Student: A lone tryptophan sits near the tail of this target, a Streptomyces response regulator transcription factor. How does the nanobody binder meet it?

Target sequence: MRRTGELTPAERDVLCLLGAGLSNAEIADQLYLSAGTVKAHISRILTRTGCATRVQAAVLAHEAGLLTNRWALP

Starting nanobody: QVQLQESGGGLVQPGGSLRLSCAASGRIFSLDAMSWFRQAPGKEREFVATALWSGGLTFYADSVQGRFTVSRDNAKNTVYLQMNSLKPEDTAVYYCAIRVFVRGRRGPDYWGQGTQVTVSS

The two are predicted to dock like this:
């Protein structure tokens, strides 16, 4: 299982965004992208990381220490 | 607040390369988005590329895919746009922008003043 030690930078970023609780629409807005583009990319990353759901990805992000309280700052 | 200063523009021949820089004042956090836009004379500003400050998640407009690359240097608080295989239609003023991440609402945008790129024989 390649959960944390072999994550690509893009995989790490997606896990961080999902762990921070952002929807596809919120991620798209942050990046100046359409929601469809974001959805396709996230789906590919979830498959690569072995996560079947966004909830599993968020749990993985927290367990791997990819998030800090700084992401929750207003 | 964040202030942005672009540099690296200039005159280059078709097929040539340039690297644009966007130096930021203030601290940039991993989920802040750094983006490049461009505006040619008489046209609307158009999206070129975007990345999270972390640098792993990046996206490009179809017209520049495979030719332009975004990168960053954390020590210099700077993001770069490497532009290769330049074409006359890439001629524009290039703008750097940052969208600050704010959970629960859209964060503010800050824009640089632009740098001119001219691709001509």

Tutor: That is target W71, touched by binder L31 in CDR1. CDR2 lies against target D13 and H41, while CDR3 and the framework meet target Y32. Numbering is sequential along each chain, without an antibody scheme. All structures and binding effects here are computed estimates, untested by experiment.

Student: Binder L52 packs against target D13, L17 and L31, and binder D109 hydrogen-bonds to target Y32. Does predicted binding rise after L52N and D109W?

Tutor: No, it falls sharply, and no reliable pose emerges. A polar amide among leucines and the loss of a hydrogen-bonding carboxylate could each be responsible.

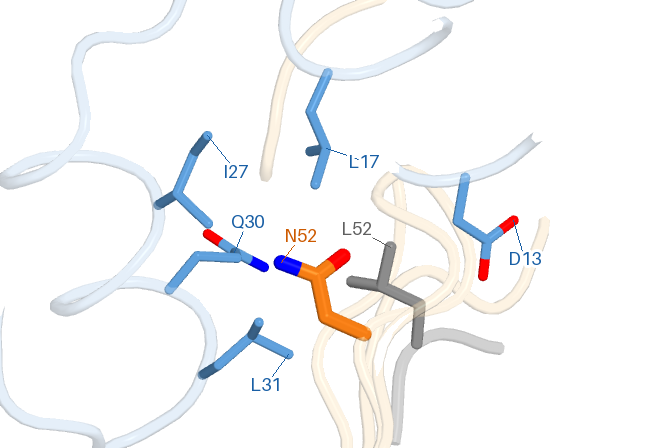
L52N laid onto the earlier pose near target D13, L17 and L31, with the old side chain gray, the new one orange and target residues blue. These views use one predicted model apiece and draw its polar contacts as dashes; a bond that most other predictions lack is treated as absent in the text.

Student: Binder D32 grazes target Q30, and binder F59 rests on target L33, T37 and H41. Do D32G and F59L hurt predicted binding?

Tutor: Yes, badly, leaving the placement uncertain. Leucine may cover that patch less well than a flat ring, or glycine may loosen CDR1.

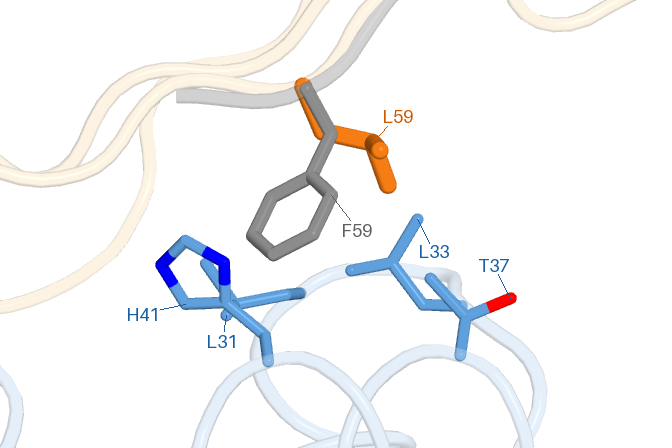
F59L laid onto the earlier pose near target L33, T37 and H41.

Student: I'm considering ordering L31P with R106N. Binder L31 touches target L17 and W71 and makes a backbone hydrogen bond to Q30; binder R106 salt-bridges target D29. Is the prediction better or worse?

Tutor: Worse, with no trustworthy pose. Proline constrains the backbone and asparagine cannot form a salt bridge, so either might matter.

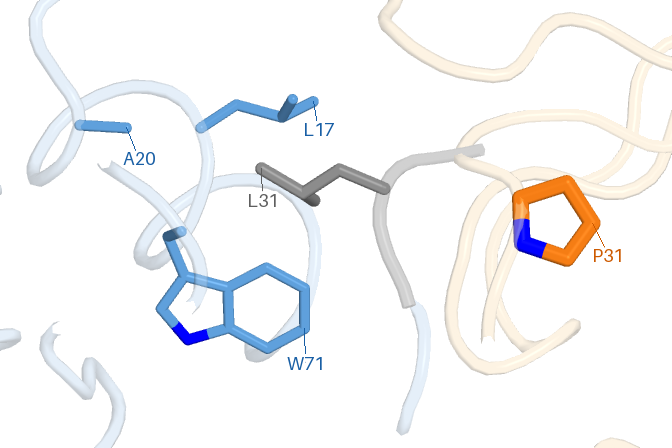
L31P laid onto the earlier pose near target L17, A20 and W71.

Student: Binder S30 and R105 have no steady target contacts. Is the S30A, R105G variant predicted to bind more tightly?

Tutor: Yes, and it becomes the working design. Binder A30 packs on target R70 with a backbone-to-backbone hydrogen bond, binder L31 also reaches R70, and binder F29 meets target W71. G105 makes no steady contact. CDR1 seems to settle against the target's tail, though either substitution could contribute.

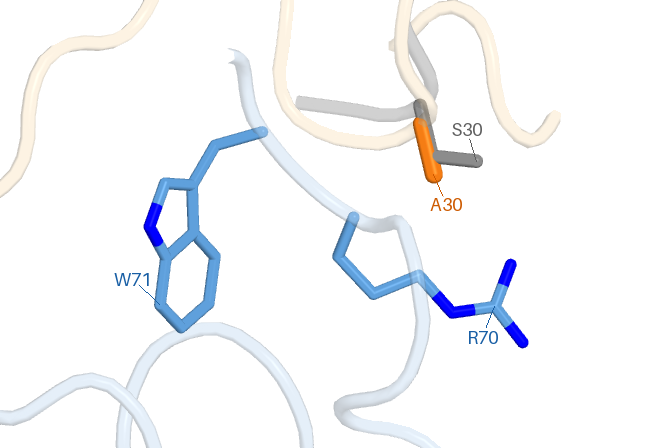
S30A beside target R70 and W71.

Student: Binder L31 now contacts target C16, L17, Q30, R70 and W71, and binder F101 touches target L22, Q30 and W71. Does modelled binding rise after L31Y and F101I?

Tutor: Yes, greatly, and both carry forward. The pose shifts. Binder Y31 packs on target C16, R70 and W71 and hydrogen-bonds to T68, while binder I101 keeps Q30 and W71. Binder W53 gains target D13 and C16, although binder F29 leaves R70 and W71. Tyrosine plausibly suits this site by combining a broad ring with a polar tip, but the pair shares the credit.

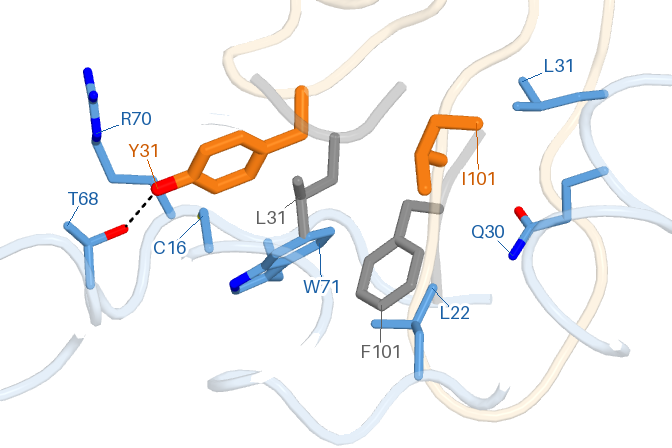
L31Y and F101I among target C16, Q30, T68, R70 and W71.

Student: Binder V100 brushes target Q30 and A72, and D109 still bonds to target Y32. Do V100I and D109S hurt predicted binding?

Tutor: Yes. I100 only skims target Q30, S109 has no steady partner, and binder A30 and Y31 lose target R70. Serine is probably too short to replace the carboxylate's bond.

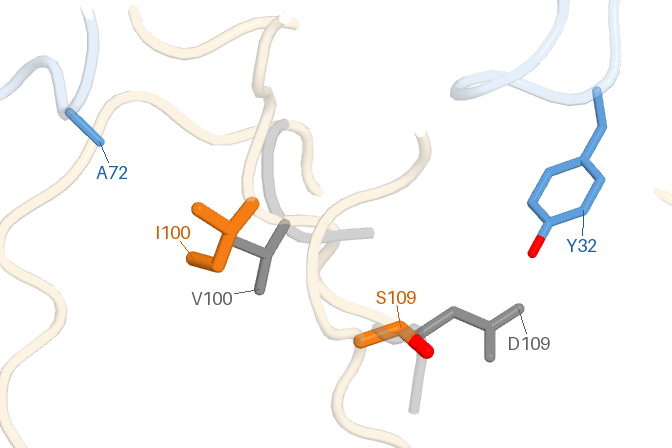
V100I and D109S with target Y32 and A72.

Student: Suppose I order G56L with R99N. Binder G56 lightly touches target P9, A10 and D13; binder R99 packs on and hydrogen-bonds to target Q30 and Y32. Better or worse in the model?

Tutor: Much worse, without a dependable pose. Asparagine lacks arginine's reach, and leucine may crowd the target helix.

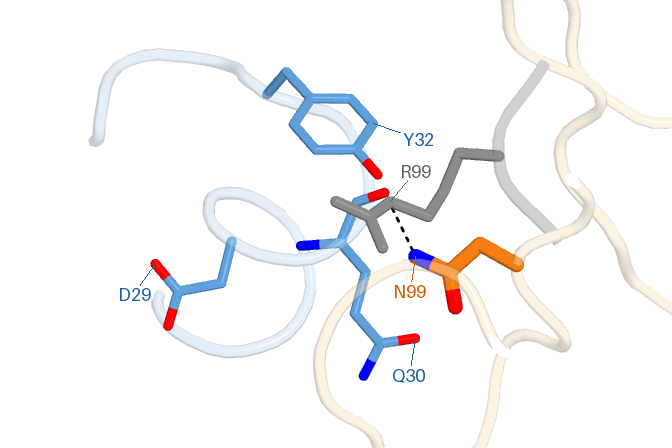
R99N near target D29, Q30 and Y32.

Student: Binder L52 lies on target L17 and L31, and binder I101 on target Q30 and W71. Is tighter binding expected with L52I and I101F?

Tutor: No, far weaker. I52 keeps both leucines, while F101 trades target W71 for L22. The pose moves, and binder Y31 loses target T68 and R70. The restored ring may fit poorly alongside Y31, though L52I could also contribute.

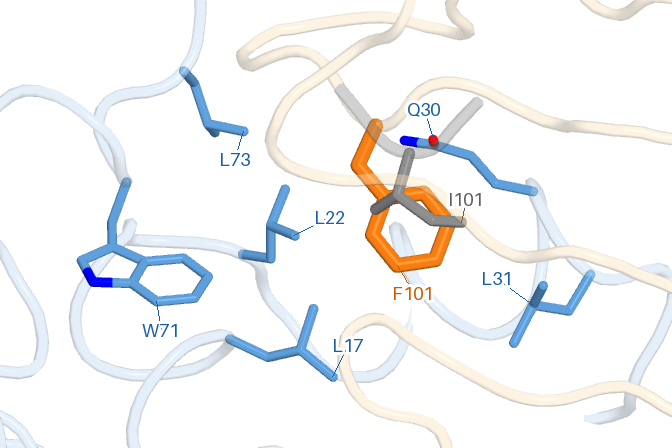
I101F among target L22, Q30 and W71.

Student: Binder A33 just reaches target L31, and R99 holds target Q30 and Y32. Does computed binding rise after A33I and R99H?

Tutor: No, it falls steeply. In a shifted pose, I33 adds no packing, H99 merely grazes target Q30, and binder Y31 loses its bond to target T68. Histidine seems unable to span what arginine does.

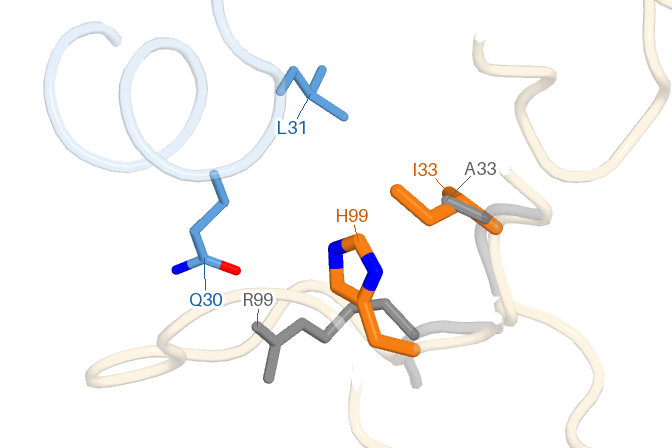
R99H and A33I near target Q30 and L31, with the old binder laid onto the new pose.

Student: Binder Y31 contacts target C16, T68, R70 and W71; binder S54 hydrogen-bonds to target D13 and the P9 backbone. Do Y31P and S54N hurt predicted binding?

Tutor: Yes, severely. P31 keeps only target C16 and W71. N54 still bonds to target D13, but neighboring binder W53 loses its hold on it. Missing tyrosine's ring and hydroxyl is a likely cost.

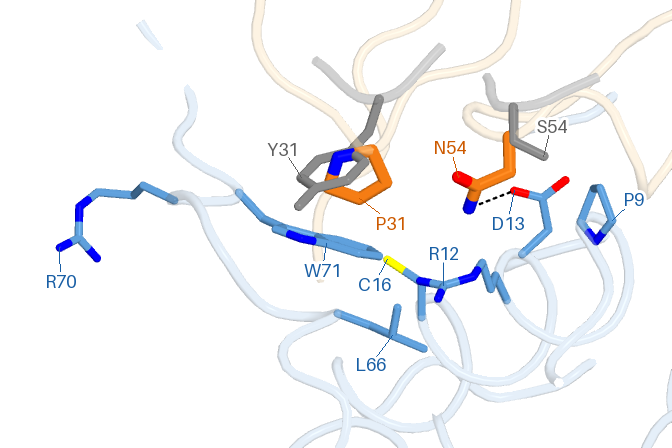
Y31P and S54N near target P9, D13, C16, R70 and W71.

Student: What about ordering R99Q with G105A? Besides R99's hold on target Q30 and Y32, binder G105 now makes a backbone hydrogen bond to Q30. Is the forecast better or worse?

Tutor: Far worse, and the pose is unresolved. Glutamine gives up charge and length, while alanine may restrict a turn that glycine allows.

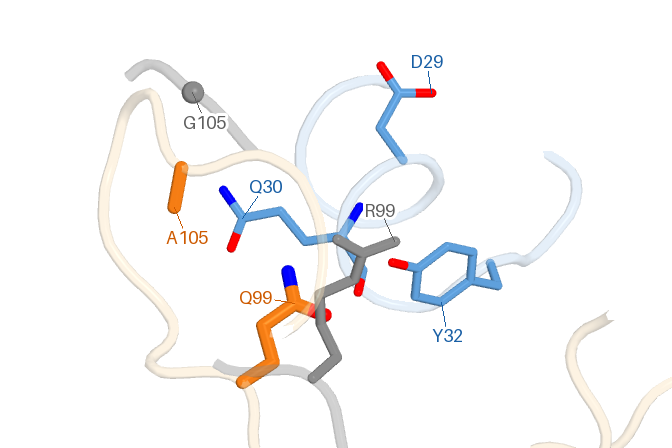
R99Q and G105A near target D29, Q30 and Y32.

Student: Binder G56 skims target P9, A10 and D13; binder L57 packs on target D13 and V14, with a backbone bond to D13. Is the G56A, L57N variant predicted to bind more tightly?

Tutor: Yes, and it is the new working design. A56 packs on target P9 and A10. N57 hydrogen-bonds to target D13, H41 and the A10 backbone, although binder L52 loses target L17. A methyl probably fills a small gap while the amide satisfies polar neighbors; their separate effects are unknown.

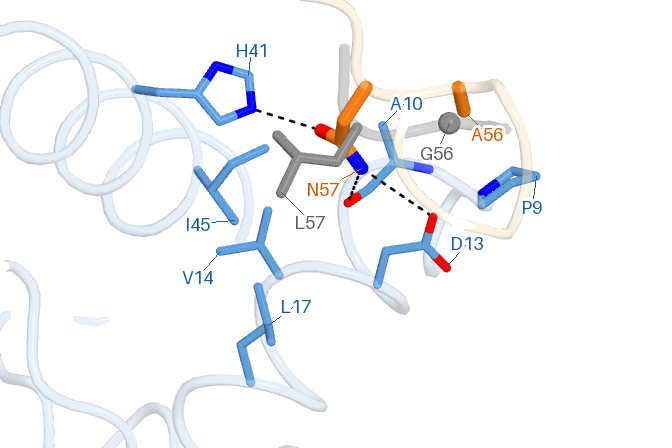
G56A and L57N beside target P9, A10, D13 and H41.

Student: Binder Y31 still contacts target C16, T68, R70 and W71, and binder G105 bonds to target Q30. Does predicted binding rise after Y31P and G105P?

Tutor: No, it drops heavily. P31 retains only target R70 and W71, P105 loses the Q30 bond, and binder V102 leaves target A72 and P74. Proline has neither a hydroxyl nor a backbone NH, which may explain the lost bonds.

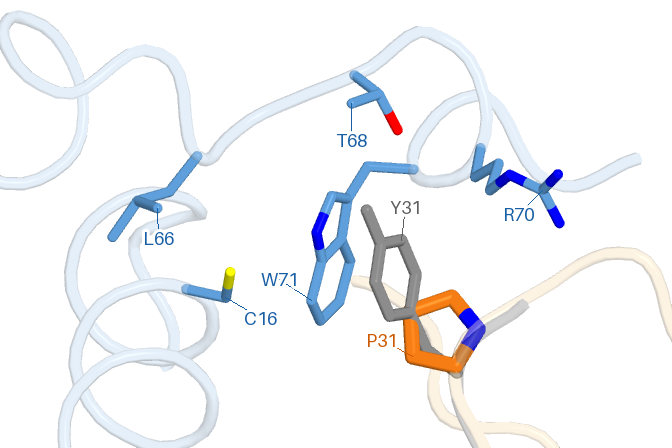
Y31P near target C16, T68, R70 and W71.

Student: Binder V102 packs on target A72 and P74 and bonds to Q30 through its backbone. Does V102A hurt modelled binding when paired with Y31A, which removes that same tyrosine?

Tutor: Yes, greatly. A31 touches only target W71, and A102 keeps only its backbone bond. Binder D32 gains a salt bridge to target R70, apparently too little to offset the lost packing.

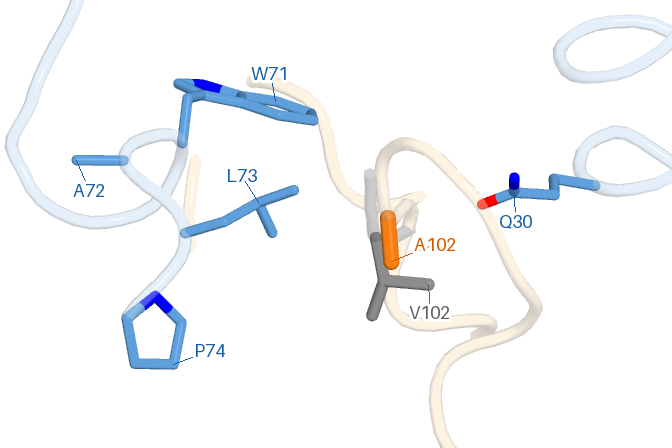
V102A near target Q30, A72 and P74.

Student: I'm weighing W53H with F59D. Binder W53 hydrogen-bonds to target D13 and packs on D13, C16 and L17; F59 covers target L33, T37 and H41. Better or worse, as predicted?

Tutor: Much worse, with no convincing placement. Both substitutions replace large aromatic groups with smaller polar ones, probably sacrificing buried surface.

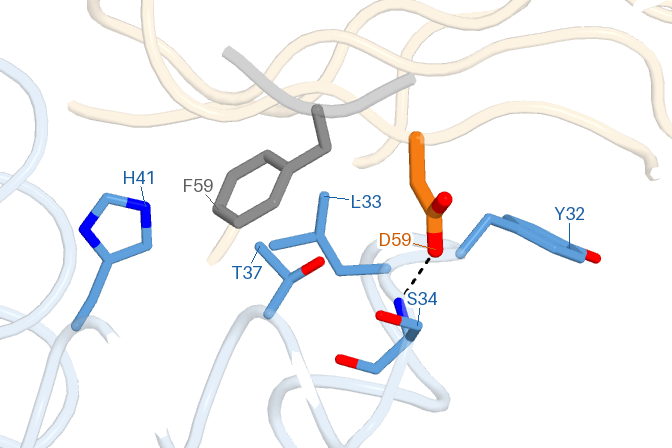
F59D near target L33, T37 and H41.

Student: With F59 on that same patch and binder I101 on target L31 and W71, is tighter binding expected from F59I and I101V?

Tutor: No, far weaker, and the model cannot settle on a pose. Both stay hydrophobic but shrink, suggesting that size and shape matter at one or both positions.

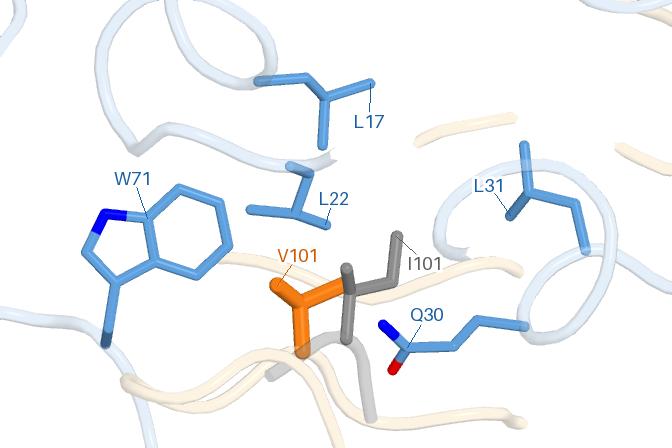
I101V laid onto the earlier pose near target L31 and W71.

Student: Binder V100 only brushes target Q30 and A72. Does computed binding rise after V100F with F59D, taking the ring off target L33, T37 and H41?

Tutor: No, it falls sharply. D59 keeps target L33 and hydrogen-bonds to S34 but loses T37 and H41. F100 finds no steady contact, and binder Y31 loses target T68. New polar bonds seem a poor exchange for the ring.

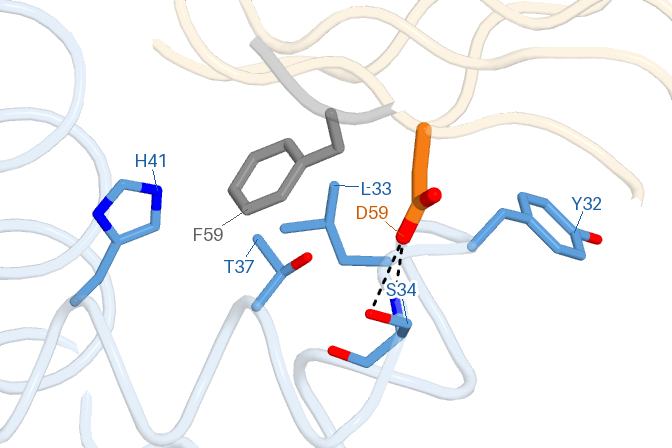
F59D beside target L33, S34, T37 and H41.

Student: Binder I101 touches target L31 and W71, and binder R103 packs on target A20, L22 and W71. Do I101M and R103Y hurt predicted binding?

Tutor: Yes, badly. M101 adds target Q30, Y103 exchanges target L22 for L73, and binder G107 loses its backbone bond to Q30. These modest contact changes don't explain so large a drop.

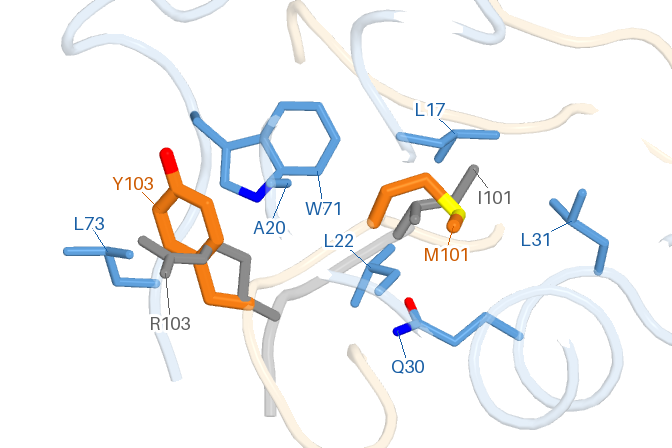
I101M and R103Y among target A20, L22, Q30, W71 and L73.

Student: Which design comes out best overall?

Tutor: The one carrying S30A, L31Y, G56A, L57N, F101I and R105G. It is predicted to bind far better than the start, with a confidently modelled interface.

Its sequence: QVQLQESGGGLVQPGGSLRLSCAASGRIFAYDAMSWFRQAPGKEREFVATALWSGANTFYADSVQGRFTVSRDNAKNTVYLQMNSLKPEDTAVYYCAIRVIVRGGRGPDYWGQGTQVTVSS

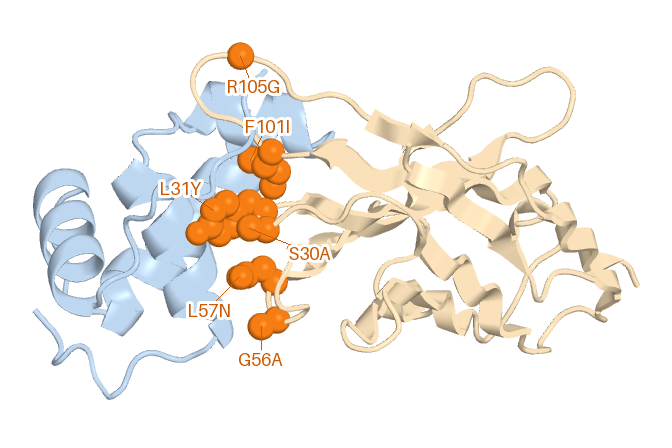
The final complex, target pale blue and binder pale orange, with side chains that differ from the start as orange spheres.

Student: What does this target want from a binder?

Tutor: Substitutions come in pairs, so individual preferences are inferences. Around target W71, the predictions favor a small binder residue at 30, tyrosine at 31 reaching target T68, and branched hydrophobic I101 and V102, with R103 alongside. Around target D13, they favor binder W53 and S54, a small alanine at 56 and a hydrogen-bonding asparagine at 57. Binder L52 suits target L31, and aromatic F59 suits target L33, T37 and H41.

Along target D29, Q30 and Y32, they favor binder R99's long reach, charged R106 and D109, and glycines at 105 and 107 offering backbone bonds. They weigh against proline at binder 31 or 105, shorter side chains at 99, and removing the rings at 31, 53 or 59.